# Side-chain changes in a nanobody against a DUF968 protein

The target is a DUF968 domain-containing protein from Gammaproteobacteria, possibly one domain of it: MIPKSKAWRSERYLAWVRSLPCCMTGEEGCEAHHVIGLGWGLSGWGLKAPDSFVMPLTPWAHRMVHQRAEWQPWQVEWLQQTIRAGLTEFANDPDIREQLTHALAFIAAREGATA

The starting binder is a nanobody, numbered sequentially along its chain: QVQLQESGGGLVQAGDSLRLSCAASGRTDSIFATGWFRQAPGKEREFVAGIILEGDHTHYADFVKGRFTISRDNVKNTVYLQMNSLKPEDTAVYYCAAKTRPSGRLTSSVYDYWGQGTQVTVSS

Co-folded model of the target and the binder:
Amino acid sequence: MIPKSKAWRSERYLAWVRSLPCCMTGEEGCEAHHVIGLGWGLSGWGLKAPDSFVMPLTPWAHRMVHQRAEWQPWQVEWLQQTIRAGLTEFANDPDIREQLTHALAFIAAREGATA
Amino acid sequence: QVQLQESGGGLVQAGDSLRLSCAASGRTDSIFATGWFRQAPGKEREFVAGIILEGDHTHYADFVKGRFTISRDNVKNTVYLQMNSLKPEDTAVYYCAAKTRPSGRLTSSVYDYWGQGTQVTVSS
Repeated sequence: MIPKSKAWRSERYLAWVRSLPCCMTGEEGCEAHHVIGLGWGLSGWGLKAPDSFVMPLTPWAHRMVHQRAEWQPWQVEWLQQTIRAGLTEFANDPDIREQLTHALAFIAAREGATA
Repeated sequence: QVQLQESGGGLVQAGDSLRLSCAASGRTDSIFATGWFRQAPGKEREFVAGIILEGDHTHYADFVKGRFTISRDNVKNTVYLQMNSLKPEDTAVYYCAAKTRPSGRLTSSVYDYWGQGTQVTVSS
């Protein structure tokens, strides 16, 4: 569990994520959206997940994820795709690399626990 | 499960328009998105245009934006590609494809169902 007061933030990573195609549609013009609604304890009232838990979504795709709960589980795959691409892009940035590695391990633990 | 049938290809002159159709049958309620791909001889298959059926959200490859329009008829389970201002470099076999997963990858590997293709030839 990532403590509320220590959530990692990186504008460098967010800027790169905004340059990626939308996870849902493949379109350009994305925002970097933090994961929502998966019960991971990373977001909620007054909380925002660490910046390692973002994915590129267009405004339209983001609205669909917020409005349609049945689409929220796909964020797991979308996060993994984004993080793996980020590990390649930031192989020489130890801070970003470490946080992305931690995020992948976090996701794997949550997916394994539900099995 | 899902069958896709293209129609509307043919031989046209540069500057002409052509409308392709993709009729879907079978378990059409499982389709998340329908797209058009094209393949010229000796080239890799490339994405042209797509439509997410929920909300009729459309998107296009950069090279065709502004000239092609994707749309659908929900009642007929048919997706259309209106191609305007055709150029000789648009000559290719055009394939209709469908995917059941909400993936933004535009490569052919994420599309589960494919039509047989329809030839479009644009002469100068």

All structures and binding effects described here are computed predictions, and none has been measured.

Trial 1. H57W and P102Y are made together on the starting design, and predicted binding is far weaker. In CDR2, the binder's H57 hydrogen-bonds to target E27 and rests against E27 and W60. In CDR3, P102 lies against target W74 and W78, with a backbone hydrogen bond to W78. The variant has no reliable placement on the target, so its contacts cannot be read. Both new side chains are larger and may crowd their sites, but either could be responsible.

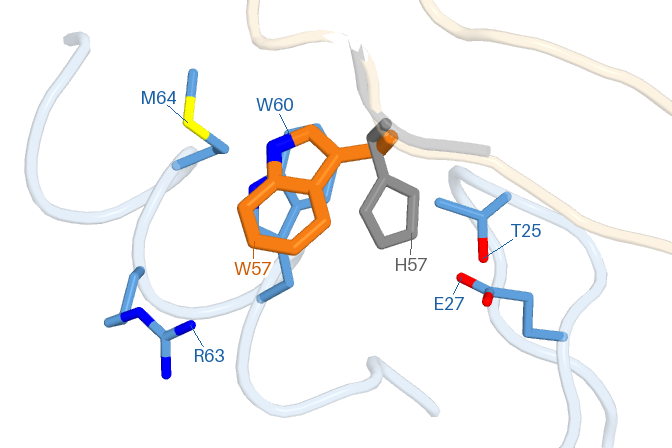
H57W near target E27 and W60, with the variant overlaid on the earlier pose; in the close-ups, old side chains are gray, new ones orange and target residues blue. Here and below, any dashes link polar atoms that lie close in one sampled model; the discussion ignores those that don't recur across predictions.

Trial 2. With P102L and G104K, the binder comes out far behind in the prediction. Besides the proline's contacts with the two target tryptophans, this pair puts at risk a backbone hydrogen bond between binder G104 and target C23. Proline restricts a loop's backbone, while glycine permits angles that other residues resist. Replacing both may reshape CDR3, although no dependable pose emerges to show this.

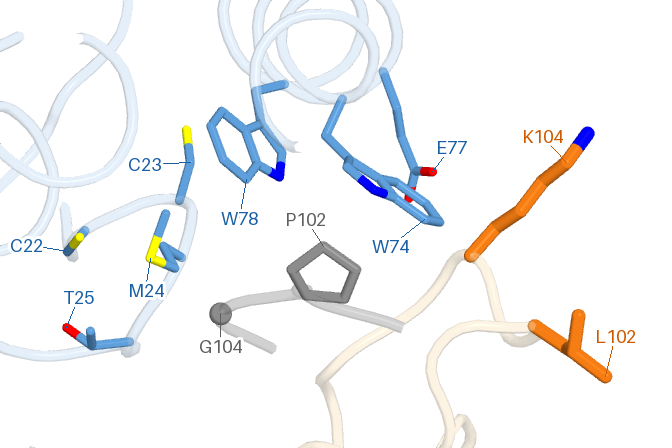
P102L and G104K overlaid on the earlier pose, near target C23, W74 and W78.

Trial 3. The predicted effect of K99I with S103P is strongly negative. Both are in CDR3, where K99 has no steady contact with the target and S103 only grazes target C23 and M24. The variant's position is uncertain, and such sparse contacts do little to explain the loss. One possibility is that a second proline straight after P102 forces an unsuitable loop shape.

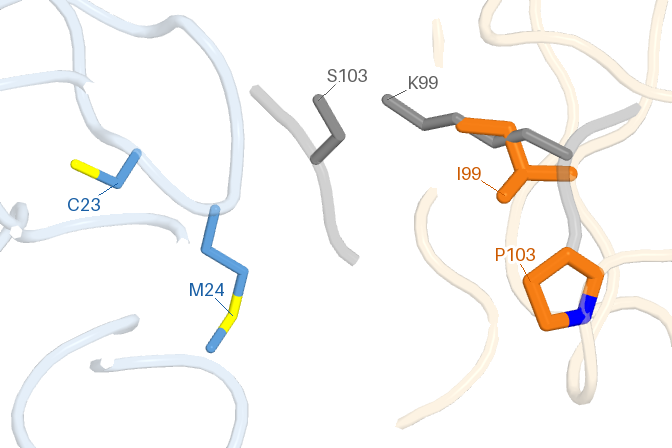
S103P and K99I overlaid on the earlier pose, with target C23 and M24.

Trial 4. P102I, on its own, is predicted to be very harmful. The proline's fit against target W74 and W78 gives way to a complex that cannot be placed with confidence. Isoleucine is also nonpolar, so hydrophobicity alone seems insufficient here. Proline's compact ring stacks well on aromatic faces and stiffens the loop, and either property may matter.

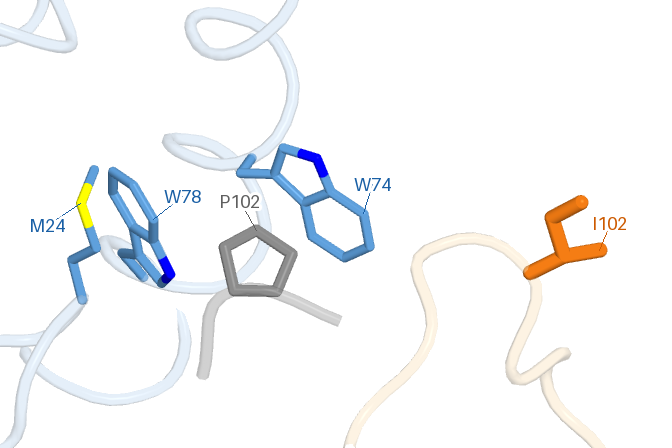
P102I overlaid on the earlier pose, beside target M24, W74 and W78.

Trial 5. S103W and L106N together leave predicted binding about the same. The new W103 reaches target W74 and E77, and binder G104 gains a backbone hydrogen bond with target G26. Meanwhile, L106's contact with G26 dwindles to N106's light brush with T25 and G26. Gains and losses may cancel, or neither change may matter much. The starting sequence remains the working design.

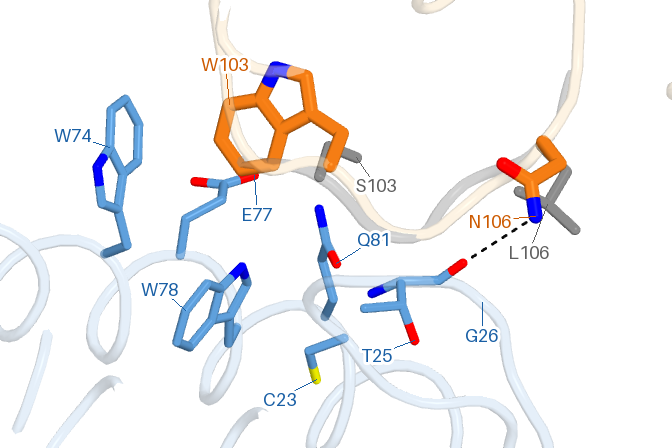
S103W and L106N with target T25, G26, W74 and E77.

Trial 6. Given A33R and Y111F, the binder is predicted to bind more tightly. In CDR1, A33 has no steady target contact, whereas R33 lies against target T25 and hydrogen-bonds to its backbone. Arginine's length and hydrogen-bond donors suit it to reaching a backbone carbonyl. Position 111, in CDR3, makes no steady contact as either residue. The arginine is thus the likelier cause, though it is not tested alone. Both changes enter the working design.

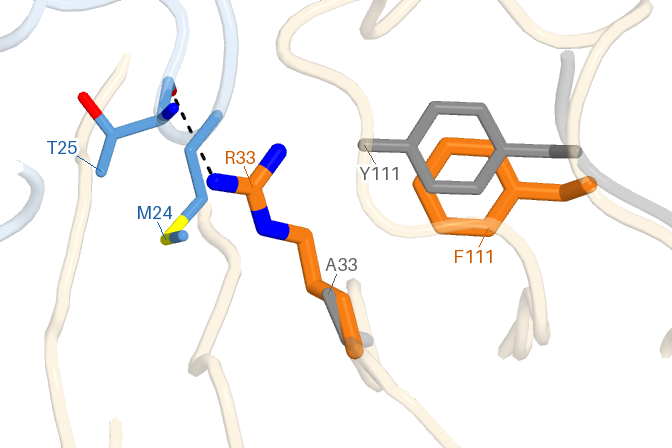
A33R and Y111F, shown with target M24 and T25.

Trial 7. S103Y makes predicted binding much weaker. The serine only skims target C23, M24 and W78, and the tyrosine variant finds no trustworthy pose. Bulk alone is a poor explanation, because the larger tryptophan is tolerated in trial 5. That trial has L106N and an earlier working design, however, and the contacts do not resolve the difference.

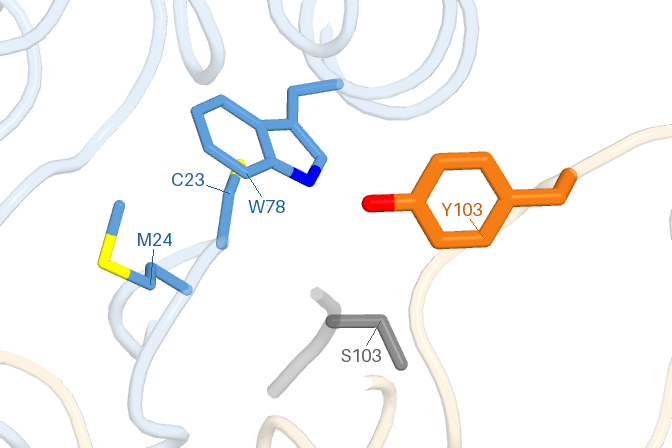
S103Y overlaid on the earlier pose, near target C23, M24 and W78.

Trial 8. H57W, now by itself, comes out well behind in the prediction. The histidine sits against target T25, E27 and W60 and hydrogen-bonds to E27, while the variant's placement is unreliable. Tryptophan can also donate a hydrogen bond, but from a larger ring with different geometry, which probably fits this site poorly. This change could have been enough to account for trial 1.

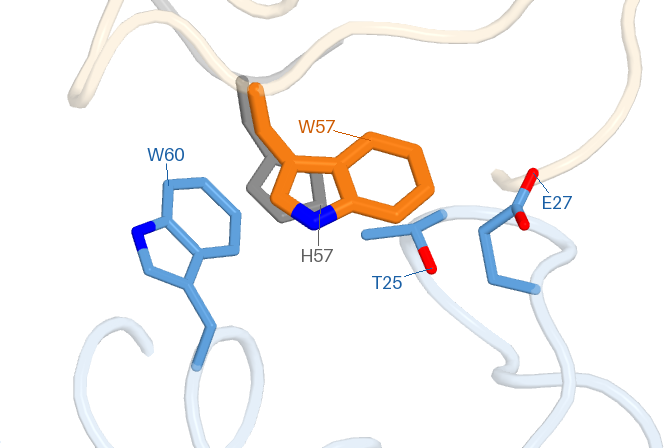
H57W beside target T25, E27 and W60.

Trial 9. The pair I52T and H57S is predicted to bind far more weakly. Binder I52 and H57, both in CDR2, each touch target T25 and W60, and no convincing pose survives their replacement. Smaller polar side chains would cover less of W60, and serine may be too short to reach E27. The two effects cannot be separated in this trial.

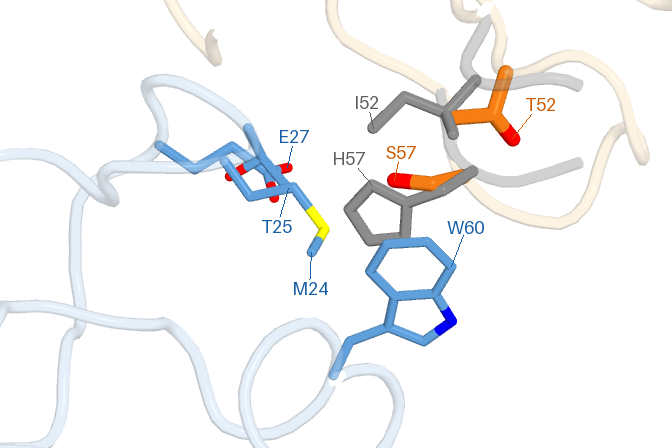
I52T and H57S overlaid on the earlier pose, with target T25, E27 and W60.

Trial 10. For H59Q with K99E, the predicted effect is strongly positive. In CDR2, H59 hydrogen-bonds to the backbone of target T25 and touches G26 and E27, but Q59 keeps only the E27 contact. Position 99 has no steady target contact before or after. Binder P102 gains contact with target M24 but loses its hydrogen bond to W78. Binder H57 also leaves target T25, and binder G104 loses a backbone bond with M24.

These contacts do not explain so large a gain. Reversing the charge at 99 might help organize CDR3 or suit the nearby binder R33, but that is conjecture, and neither change can be credited alone. The working design takes both.

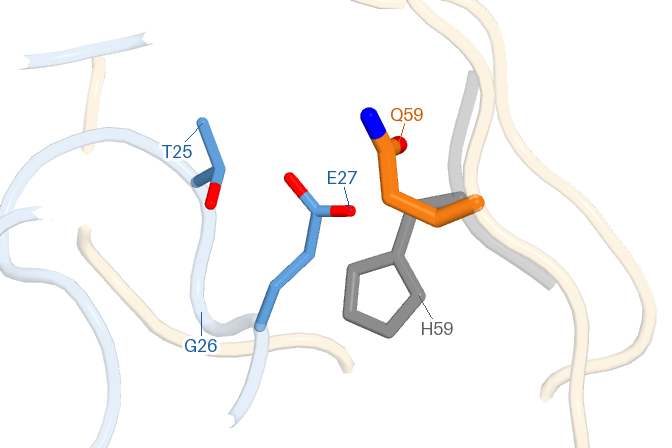
H59Q alongside target T25, G26 and E27.

Trial 11. L106E is predicted to be highly harmful. The leucine rests on target G26, where the lack of a side chain leaves the backbone open to close contact. The glutamate variant has no well-defined pose. Since neutral asparagine is tolerated in the trial 5 pair, charge is a plausible cause: a carboxylate is costly to shield from water, and target E27 is next in the chain.

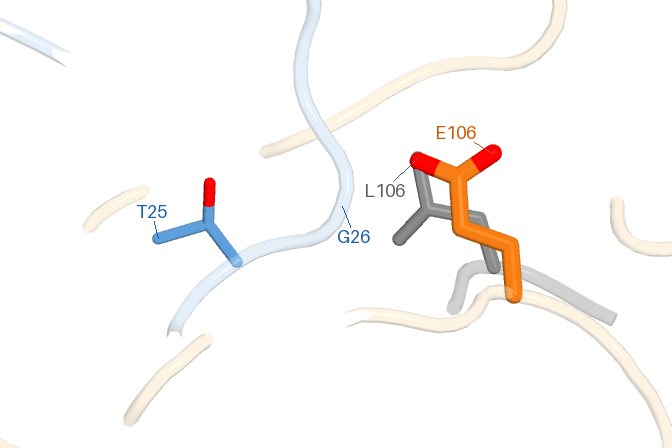
L106E near target T25 and G26.

Trial 12. R105S is predicted to be harmless, with no clear benefit either. This CDR3 arginine just brushes target G26, and serine makes similarly faint contact with T25 and G26. Losing a long, charged side chain with so little effect suggests that it contributes little to the interface. The working design keeps R105.

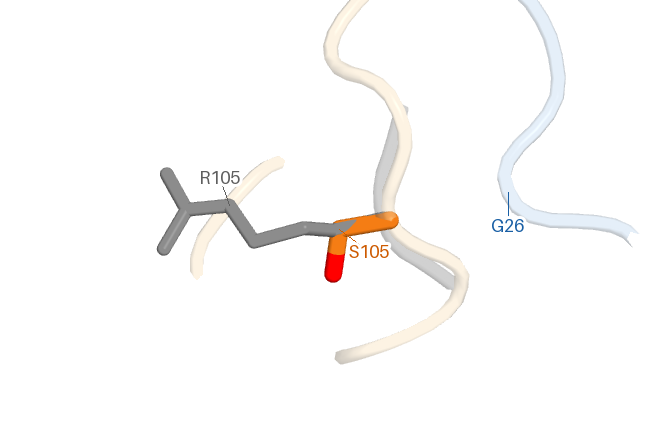
R105S next to target G26.

Trial 13. With I52T alone, predicted binding is weaker. Isoleucine spans target T25 and W60, while threonine retains only W60. Binder E54 also loses contact with target M64, and a regained backbone bond between binder G104 and target M24 does not compensate. Threonine is branched like isoleucine but shorter and more polar, so it probably fills this space less well. The larger loss in trial 9 hints that H57S adds damage, although the working designs differ.

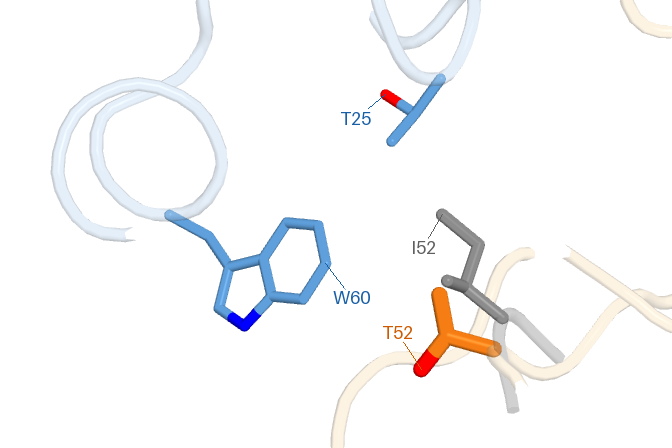
I52T with target T25 and W60.

Trial 14. G104L and L106R put the binder far behind in the prediction. L104 now touches target P21, C23 and Q81, but the glycine's backbone hydrogen bond to C23 is gone. R106 only grazes target T25 and G26, without the leucine's firmer contact. Binder Q59 gains a hydrogen bond to the T25 backbone as binder R33 loses its close fit against T25. Bulk at 104, charge at 106 or both may disturb the fit along this target loop.

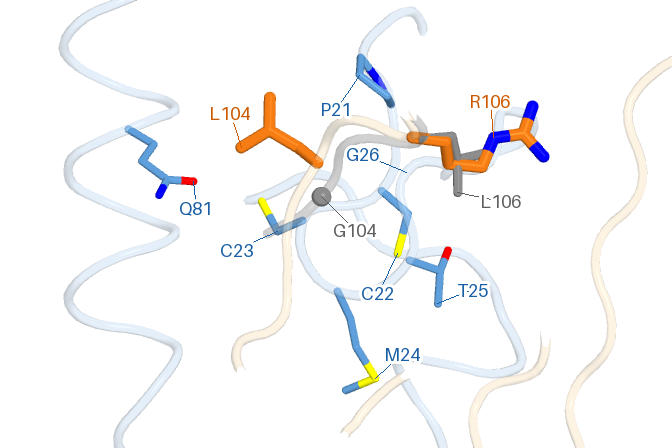
G104L and L106R with target P21, C23, T25, G26 and Q81.

Trial 15. The G104F variant is predicted to bind more weakly. Like leucine, phenylalanine reaches target P21, C23 and Q81 while giving up the backbone bond to C23. Binder S103 also gains backbone hydrogen bonds with target M24 and G26. Added contacts need not make a better design, and here the large ring may cost more in crowding or loop strain than they return.

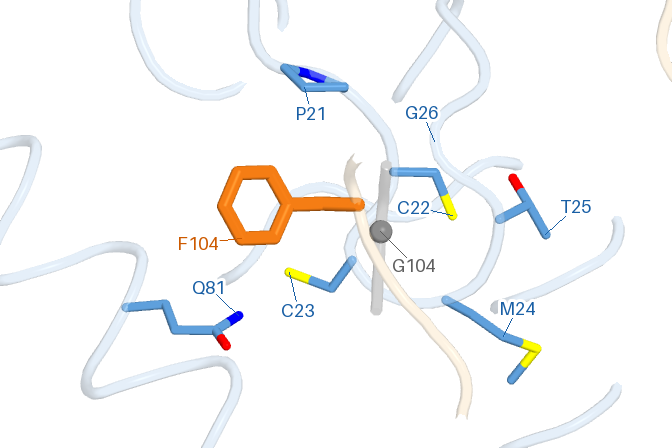
G104F against target P21, C23 and Q81.

Trial 16. Together, E54V and S103L have a large negative predicted effect. In CDR2, E54 forms a salt bridge with target R68, hydrogen-bonds to W71 and touches M64. Valine can make neither polar interaction and merely leans on R68. L103 reaches target E77, and binder P102 trades its M24 contact for a backbone bond to W78. Binder Q59 and G104 gain bonds to the backbone of target T25 and G26, respectively. Losing the glutamate's partners is a likely cause, but S103L may share the blame.

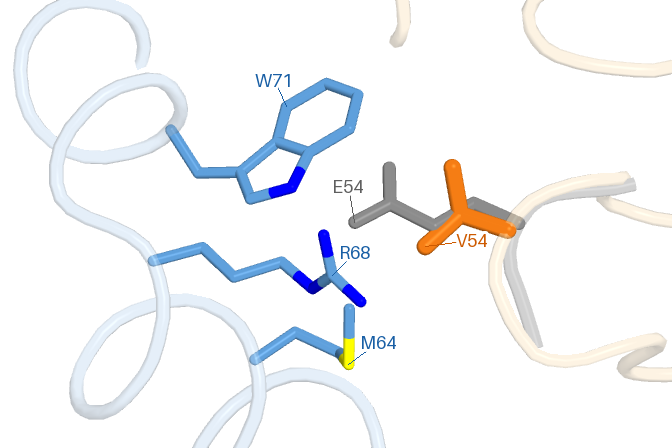
E54V with target M64, R68 and W71.

Trial 17. G104S comes out ahead in the prediction. The glycine's backbone bond to target C23 disappears, and serine only lightly touches P21, C22, C23 and G26. Its neighbor, binder S103, gains backbone hydrogen bonds with target M24 and G26. These same bonds appear with G104F, so they cannot be the whole explanation. Serine may allow this backbone pairing without the cost of a bulky side chain. S104 joins the working design.

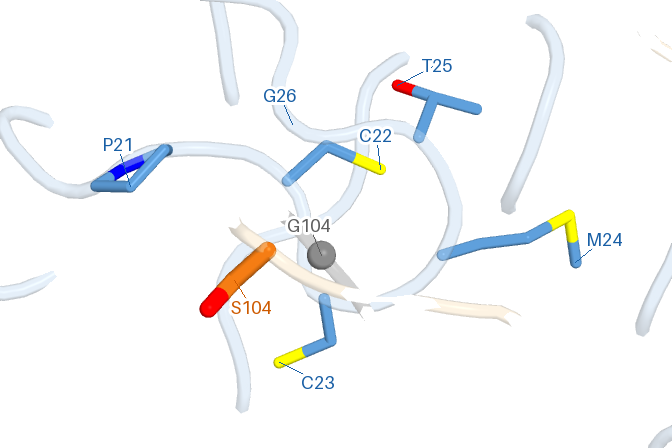
G104S beside target P21, C22, C23 and G26.

Trial 18. Predicted binding is much weaker with I52V and P102A. V52 keeps contact with target W60 but loses T25, just as threonine does. P102 nestles among target M24, W71, W74 and W78, whereas alanine retains only a faint touch on W74. Both changes remove nonpolar surface, and the proline's loss looks more costly, though the pair is not separated.

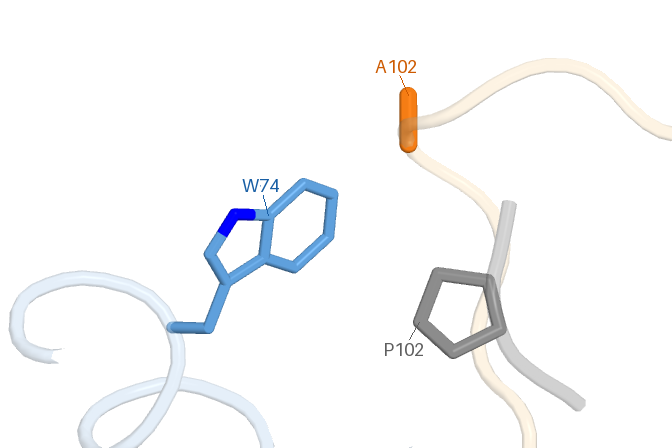
P102A near target W74, with the old binder overlaid on the new pose.

The best design overall comes from trial 17 and carries A33R, H59Q, K99E, G104S and Y111F. It is predicted to bind far more tightly than the start, with a confidently modelled interface.

Its sequence is: QVQLQESGGGLVQAGDSLRLSCAASGRTDSIFRTGWFRQAPGKEREFVAGIILEGDHTQYADFVKGRFTISRDNVKNTVYLQMNSLKPEDTAVYYCAAETRPSSRLTSSVFDYWGQGTQVTVSS

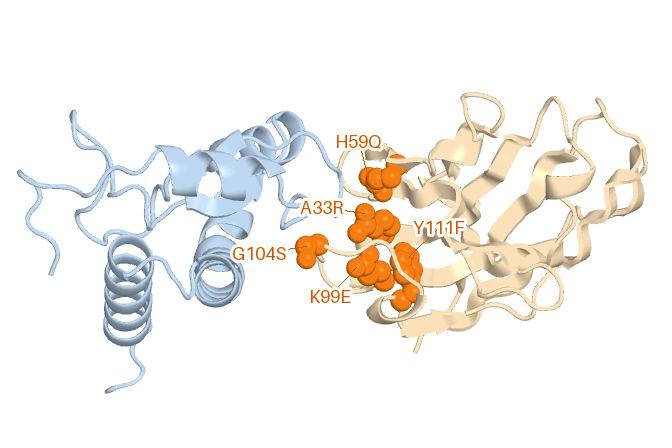
The whole final complex, with the target pale blue, the binder pale orange and side chains that differ from the start as orange spheres.

The predictions favor a binder that covers the target's helical tryptophans and follows the backbone of its P21 to E27 loop. Proline at binder position 102 suits the patch formed by target M24, W71, W74 and W78, and every variant replacing it falls far behind. Binder F32 also covers target M24 and W71, and binder R101 lies against target W74 and forms a salt bridge with E77, though neither position is varied.

In CDR2, the predictions favor full-length isoleucine at 52 against target T25 and W60, and histidine at 57 to touch W60 and hydrogen-bond to E27. Glutamate at 54 appears well matched to target R68 and W71. Along the target loop, they favor arginine at 33 reaching the T25 backbone, a small serine at 104, serine at 103 pairing through its backbone with M24 and G26, and an uncharged residue such as leucine at 106. Q59, E99 and F111 are worth keeping, but like R33 they are supported only as members of pairs. Position 105 accepts arginine or serine.

The changes to avoid, on these predictions, are replacing P102, shortening I52, putting tryptophan at 57 or tyrosine at 103, adding bulk at 104 and placing a charge, particularly a negative one, at 106.